# Designing a minibinder against a Microbacterium DUF6941 protein

Our target is a DUF6941 family protein from Microbacterium, or possibly one domain of it.

Here is its sequence: MHVSALVVCDAVTQREGLLNLLGGGVTYLSRASYPAPLMADIAVLVNHQQSDKHIKLTLTLRKDGSPEVLTETEFEGELAETNLDPSVYGAAAFAIEARSIALPSAGNYTLTAELQDGQGLTTNFTAVEAPFPVGVDHEQQPAT

And here is our starting design, an 85-residue minibinder: MKIHWRTRNGNPKLNIYAAYLIVEHRGREYAVVVIEHGDRVVFHVEDNSDRLRPTPVRNPFDEEELEELVEAARKAIRELEEEEQ

Predicted complex (target, then binder):
């Protein structure tokens, strides 16, 4: 089995074992200050065969240049039994709510989705620090 | 105001804790992320009427309501820490 897709999206939902991705391919985000929320969802697809029975997926976030794991999440489960030939392909879909993942600072980030055997994918994104857009009323902390 | 947490995470090494809350307030639904970093609290508020097209909005909460959101986030984080024991 292998991870066949890892995508950062504006939104992800799951319907009938399929994913709905809105704004897939987020690679750039801007926040007025840090720490800041990711405010994105993560889509993962894992391709398997009917002979596969167990899946363990680990999702890991790191800031580039740091060995520290910022966030680590595990998904584990049993694949449904079928009467299909063991070699027939299937897929497991993961719609991961990731909005509250905190980014400690501006910089480059690496997200990794990895299976129990070490097979996986990585994707990258950049967080920049920039002021709020003009004309949007956001609460700002006053100088005291 | 009705508050339901959806996700939560913490990084003790960085002293950063966050919770994603769904908030019903005056007939509207909001998606609120509360981040605590040391003594500082940050809010990110979106209109959640369309989950597939969230829109950043002006903070509709007064100070007392923001305190309630902070307490809900802290409760969710405490429960996470207890589960990891």
């Amino acid at each position: 089995m292998h991870v066949s897709a890892l995508v950062v999206c504006d939104a992800v939902t799951q319907r009938e074992g399929l994913l709905n991705l809105l704004g897939g391919g987020v690679t750039y985000l801007s926040r007025a200050s840090y720490p800041a929320p990711l405010m994105a969802d993560i889509a993962v697809l894992v391709n398997h065969q009917q002979s596969d029975k167990h899946i363990k997926l680990t999702l890991t976030l790191r800031k580039d240049g740091s060995p520290e794991v910022l966030t680590e999440t595990e998904f584990e489960g049993e694949l449904a039994e079928t009467n299909l030939d063991p070699s027939v392909y299937g897929a497991a879909a993961f719609a991961i709510e990731a909005r509250s993942i905190a980014l400690p600072s501006a910089g480059n980030y690496t997200l990794t989705a990895e299976l129990q055997d070490g097979q996986g994918l990585t994707t990258n994104f950049t967080a920049v620090e920039a002021p709020f857009p003009v004309g949007v009323d956001h609460e700002q902390q006053p100088a005291t | 105001m009705k508050i339901h947490w959806r996700t939560r995470n913490g990084n003790p090494k960085l002293n950063i804790y966050a919770a994603y809350l769904i908030v019903e307030h005056r007939g509207r639904e909001y998606a609120v992320v509360v981040i605590e970093h040391g003594d500082r609290v940050v809010f990110h508020v979106e209109d959640n009427s369309d989950r597939l097209r969230p829109t950043p909005v002006r903070n509709p909460f007064d100070e007392e309501e923001l305190e309630e959101l902070v307490e809900a986030a802290r409760k969710a984080i405490r429960e996470l820490e207890e589960e990891e024991q």

The site we are looking at includes the target's loop around P35, P37 and M39, the stretch from E68 to T71, and the run from E97 to P104. The binder meets it with four strands and nearby loops.

Nobody has measured binding here; every structure and effect you will see is a computer prediction. In each trial, a script makes substitutions in the best design so far, which I'll call the parent. Substituted residues always belong to the binder.

## Trial 1: A19Q/P54R/N59E

We begin with three substitutions together. A19, on strand 2, grazes the target's S100. Loop residue P54 brushes the target's R99, and N59, also in a loop, makes no lasting contact.

The predicted verdict is strongly detrimental, so we keep the starting design. The variant has no reliable placement on the target, leaving no contacts to read. An arginine near R99 could be repelled, but we can't single out any substitution.

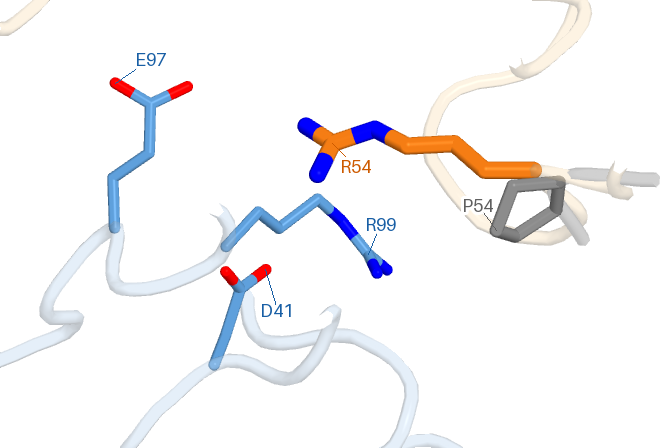
P54R is shown with the target's D41, E97 and R99; in all close-ups the old side chain is gray, the new one orange and the target's residues blue. Only one of the repeated predictions is pictured each time, with dashes for its possible hydrogen bonds; some don't hold up in repeat predictions, and the text doesn't count them.

## Trial 2: L14F

L14 sits in a loop and rests against the target's P104. With L14F in place, the binder is predicted to bind less well, and the parent stays.

The phenylalanine lies against the target's E68 and L70 instead. Perhaps the ring fits poorly beside the proline, and its new partners don't compensate.

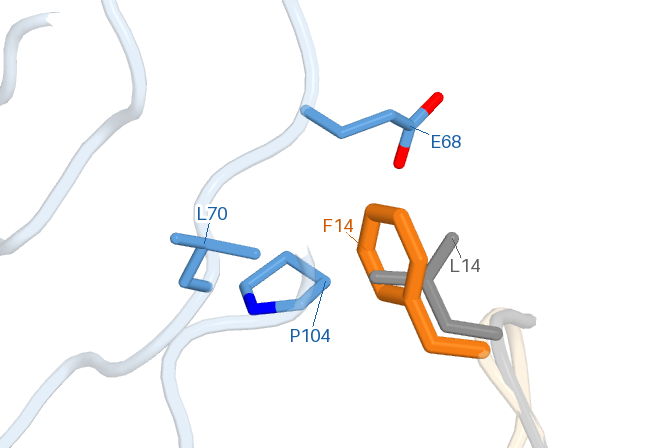
L14F is shown with the target's E68, L70 and P104.

## Trial 3: A19Q

Now take A19Q alone, where the alanine only skims the target's S100. It weakens predicted binding, and we drop it.

The glutamine hardly reaches S100 either, but strand 1 rearranges. The binder's N9 settles against the target's S100 and I101, its N11 hydrogen-bonds to E68, and its T7 stops packing against E97. The cost is probably indirect. It is also smaller than in trial 1, suggesting that the other substitutions there added harm.

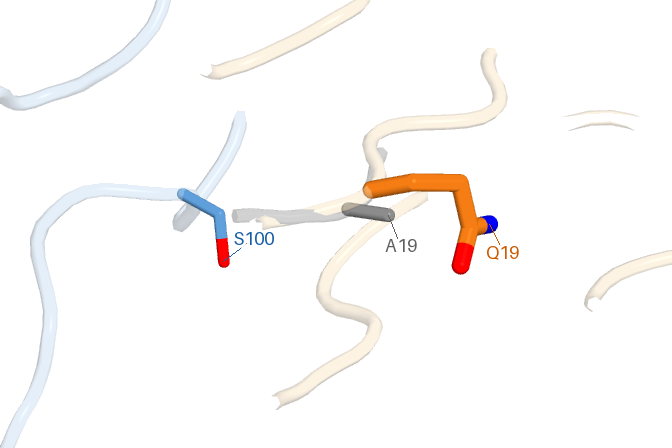
A19Q is shown with the target's S100.

## Trial 4: R8A

R8, on strand 1, makes only glancing contact with the target's S100. R8A seems inconsequential for predicted binding, so the parent stands.

Alanine keeps that faint contact, while the binder's T7 and I16 lose their packing against the target's E97 and P35. The long, charged side chain apparently contributes little.

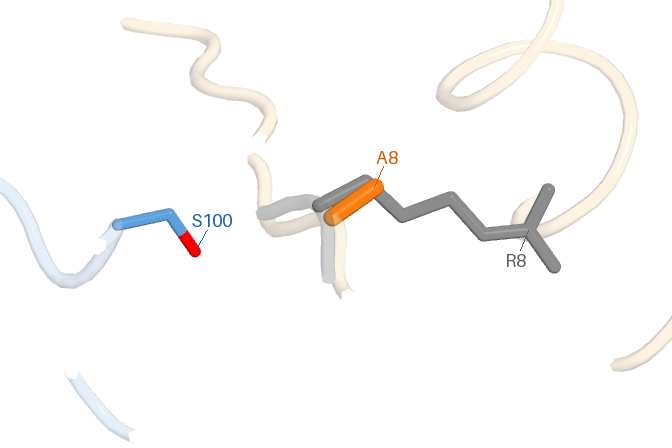
R8A is shown with the target's S100.

## Trial 5: A18L/R51K/R53Y

A18, on strand 2, lies against the target's S100. In a loop, R51 forms salt bridges with the target's D41 and E97, close to the like charge of R99. Its neighbor R53 just brushes the target's L22.

If you make all three substitutions, predicted binding falls sharply, and we discard them. No dependable complex emerges. Leucine might crowd S100, or lysine might miss arginine's salt bridges, but this trial can't separate the causes.

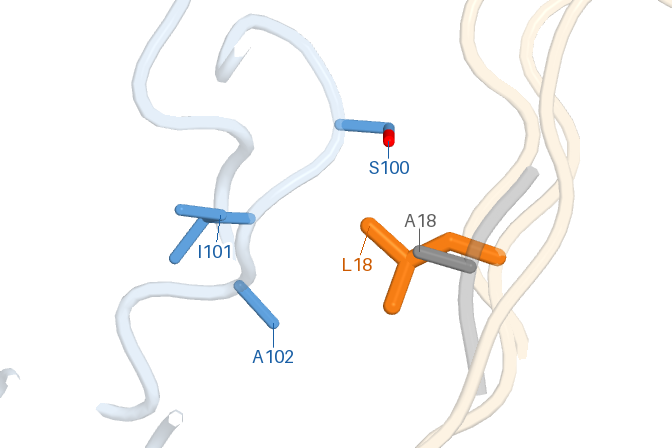
A18L is shown with the target's S100, I101 and A102.

## Trial 6: N9F

Consider N9F, on strand 1, where the asparagine hydrogen-bonds to the target's S100. Relative to the parent, predicted affinity is raised, and this becomes our new parent.

The ring spreads across the target's T71, S100, I101 and A102, although the binder's V33 loses touch with S100. Covering this partly nonpolar patch probably repays the lost hydrogen bond.

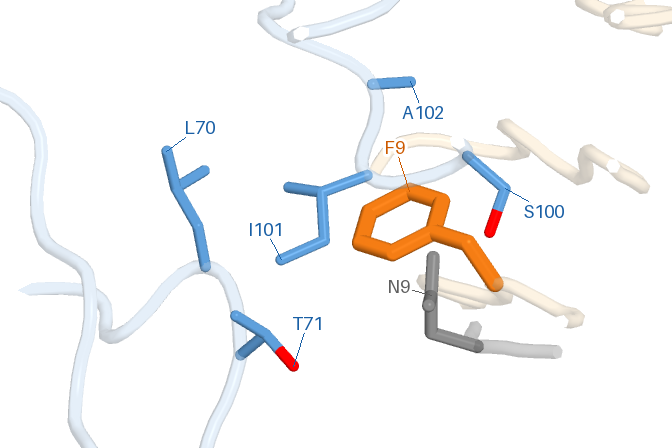
N9F is shown with the target's L70, T71, S100, I101 and A102.

## Trial 7: A18G

We return to A18, whose methyl group rests on the target's S100. For A18G, the computed verdict is severely detrimental, so alanine stays.

Glycine scarcely reaches S100. The binder's F9, L14 and I16 lose the target's A102, P104 and P35, respectively, and new contacts, including one from the binder's N11 to the V69 backbone, don't compensate. Glycine likely leaves a gap and loosens the strand.

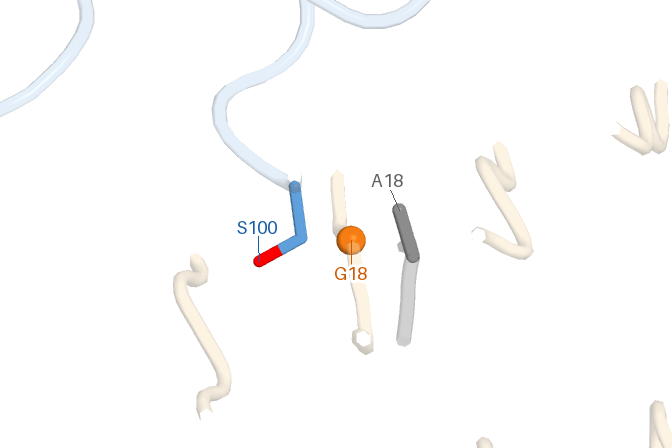
A18G is shown with the target's S100.

## Trial 8: F9M

F9 covers the target's T71, S100, I101 and A102. With F9M in place, the binder is expected to bind much more weakly, and we keep phenylalanine.

Methionine retains only I101 and A102. It is hydrophobic too, but a flexible chain presumably can't replace a broad, rigid ring.

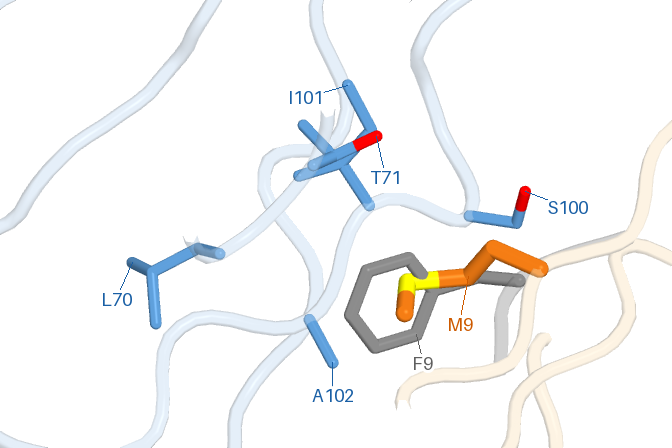
F9M is shown with the target's L70, T71, S100, I101 and A102.

## Trial 9: G10K/P12N/E36Q

G10 is on strand 1, P12 in the following loop and E36 on strand 3. None keeps a stable contact with the target. Together, the substitutions strengthen predicted binding, and all three enter the parent.

The new residues make no stable contacts either, so the contacts don't explain the gain. Backbone preferences or a more positive charge might matter, but no single substitution can take the credit.

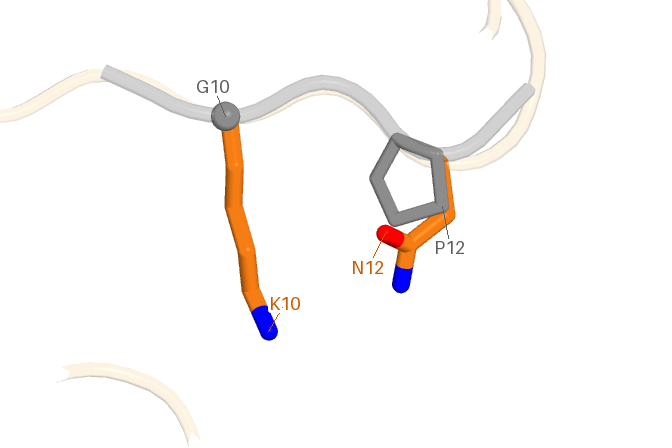
G10K and P12N are shown, with no target residue close enough to be drawn.

## Trial 10: N11I

N11, on strand 1, hydrogen-bonds to the backbone of the target's L70. Placed in the parent, N11I seems highly unfavorable to predicted binding, and we leave it behind.

Isoleucine leans against L70, but its side chain can't form a hydrogen bond. That may leave a backbone group covered without a polar partner.

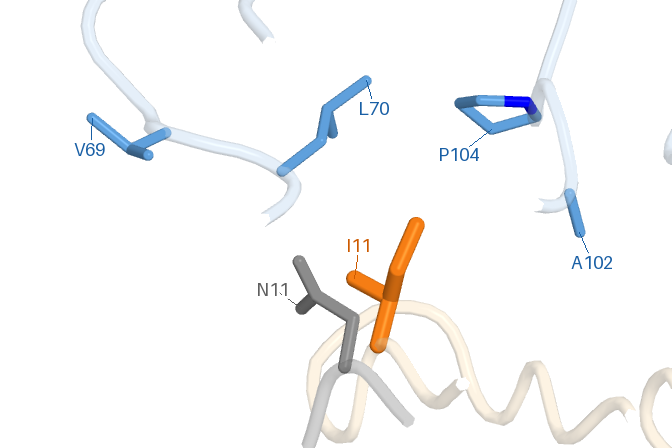
N11I is shown with the target's V69, L70, A102 and P104.

## Trial 11: R6D/T7G/F9R

These all lie on strand 1. R6 forms a salt bridge with the target's E97, T7 touches E97 and hydrogen-bonds to S100, and F9 covers the patch around I101. Make these substitutions and modelled binding drops steeply, so the parent is unchanged.

D6 and G7 hardly engage the target. R9 takes up a salt bridge with E97, hydrogen-bonds to its backbone and to S100, and touches I101. Losing the ring, adding glycine and placing an acid near E97 could each contribute.

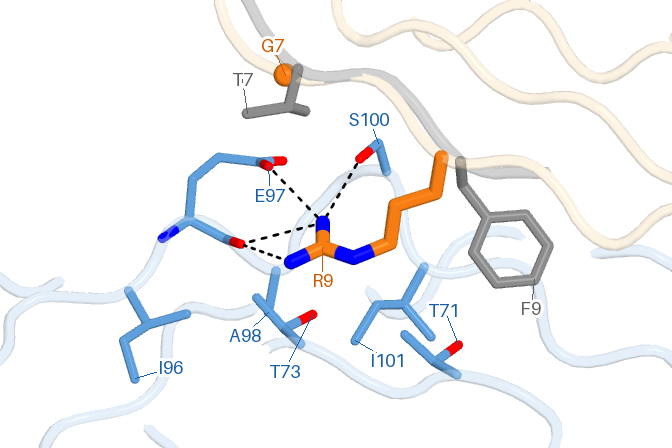
F9R and T7G are shown with target residues including T71, E97, S100 and I101.

## Trial 12: F9Y

Consider F9Y, which adds a hydroxyl to the ring lying on the target's T71, S100, I101 and A102. Predicted affinity is neither appreciably raised nor lowered, and F9 stays.

Tyrosine keeps S100, I101 and A102, trades T71 for L70, and hydrogen-bonds to the L70 backbone. Meanwhile the binder's N11 loses its own bond to that backbone. Among other shifts, this looks like an even exchange with the aromatic packing preserved.

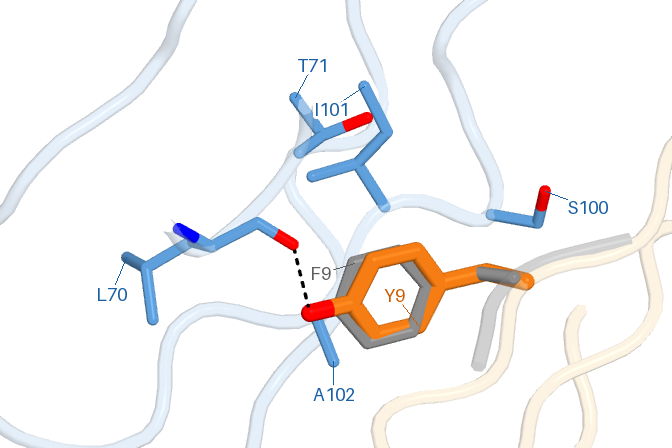
F9Y is shown with the target's L70, T71, S100, I101 and A102.

## Trial 13: N11T

Next is N11T, again replacing the amide that bonds to the target's L70 backbone. The predicted verdict is heavily detrimental, and we retain asparagine.

Threonine touches L70 without the hydrogen bond. The binder shifts on the target, and its F9 loses T71 and A102. Polarity alone seems insufficient: both threonine and isoleucine branch near the backbone and lack asparagine's amide.

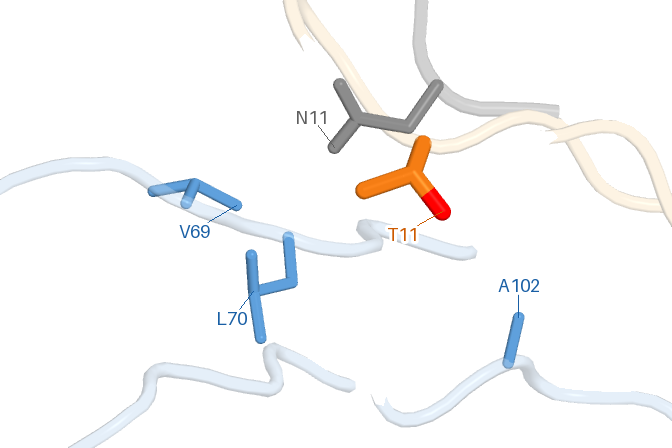
N11T is shown with the target's V69, L70 and A102.

## Trial 14: R53T

Loop residue R53 only grazes the target's L22. With R53T in place, the binder is predicted to bind about as well, so we don't adopt it.

Threonine grazes L22 too. This position is probably too peripheral for the arginine's length or charge to matter much.

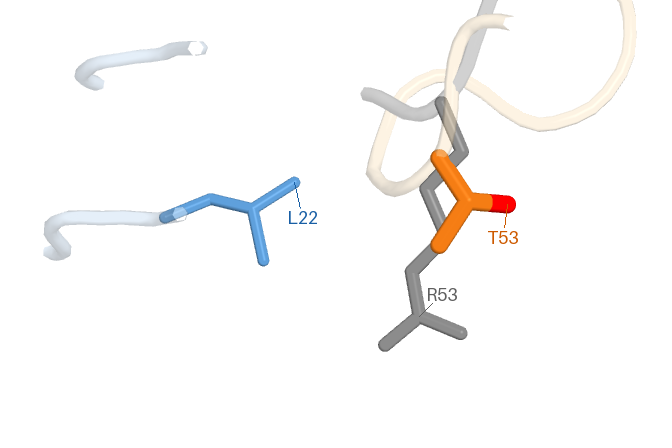
R53T is shown with the target's L22.

## Trial 15: F9L

F9L puts a branched aliphatic side chain where the ring meets the target's T71, S100, I101 and A102. It greatly weakens predicted binding, and the parent holds.

The binder finds no convincing position on the target, so we have no contacts to inspect. Alongside methionine and tyrosine, though, this suggests that the patch needs an aromatic ring.

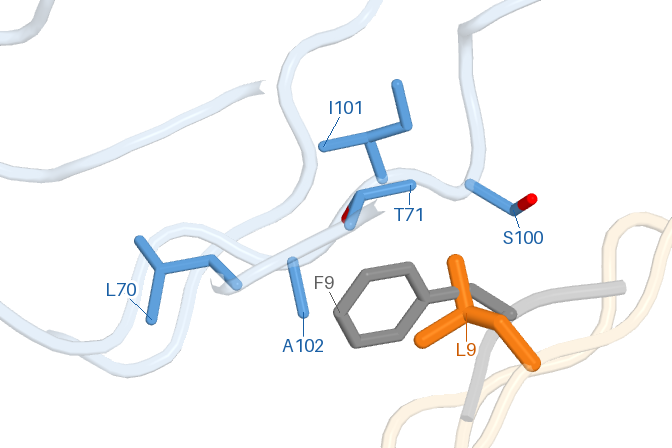
F9L is shown with the target's L70, T71, S100, I101 and A102.

## Trial 16: E46Y

E46, on strand 4, lies against the target's M39; its initial salt bridge with R99 is absent in this parent. E46Y appears favorable to predicted binding, and we carry it forward.

Tyrosine covers both P37 and M39. The binder's Y20 also reaches M39, and its R8 gains a backbone hydrogen bond to S100, while its F9, L14 and A18 lose T71, P104 and S100, respectively. Proline and methionine offer nonpolar surfaces that likely suit a ring better than a carboxylate.

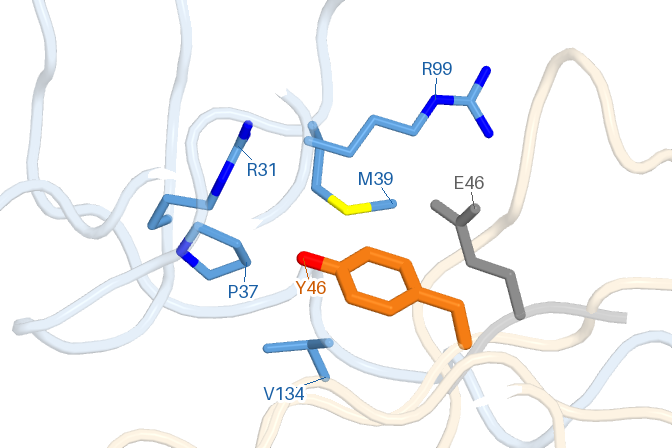
E46Y is shown with the target's R31, P37, M39, R99 and V134.

## Trial 17: R6F

R6, on strand 1, pairs with the target's E97 but sits near the positive R99. If you make R6F, predicted binding stays about where it is, and we keep arginine.

Phenylalanine rests against E97. The binder's T7 gains a hydrogen bond to E97, while its Y20 loses one to R99. The lost salt bridge may be offset by packing and relief from charge repulsion.

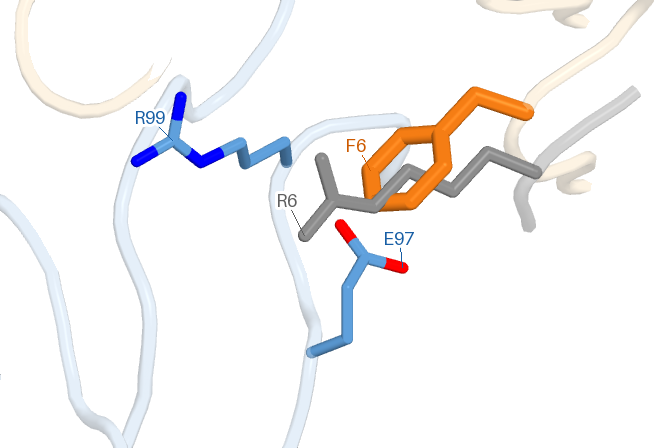
R6F is shown with the target's E97 and R99.

## What this target wants from a binder

Our best design comes from trial 16 and carries N9F/G10K/P12N/E36Q/E46Y. It is predicted to bind far better than the start, with a confidently modelled interface.

Here is its sequence: MKIHWRTRFKNNKLNIYAAYLIVEHRGREYAVVVIQHGDRVVFHVYDNSDRLRPTPVRNPFDEEELEELVEAARKAIRELEEEEQ

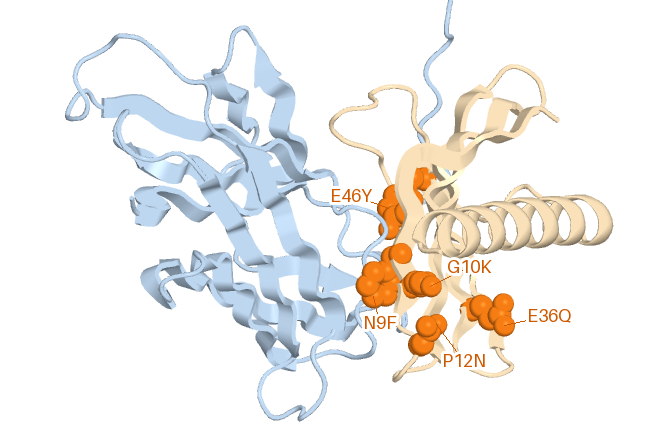
The whole final complex is shown with the target pale blue, the binder pale orange and side chains that differ from the start as orange spheres.

The predictions favor aromatic rings on two patches. Binder position 9 takes phenylalanine, or tyrosine about equally, against the target's L70, S100, I101 and A102. Position 46 favors tyrosine over glutamate against P37 and M39. Beside the first patch, position 11 favors asparagine, which hydrogen-bonds to the backbone of the target's V69 and L70.

Around these, the binder's T7 hydrogen-bonds to S100, its I16 meets P104, its Y20 meets M39 and R99, and its V33, I35, H37 and H44 line the target's P35 to P37 loop, though no trial tests them individually. Positions 6, 8 and 53 each tolerate the single substitution tried, and G10K/P12N/E36Q is favored as a group.

Finally, the predictions advise against methionine or leucine at binder position 9, isoleucine or threonine at 11, phenylalanine at 14, glycine at 18 and glutamine at 19. They favor matching each side chain's shape to its patch while preserving hydrogen bonds to the target's backbone.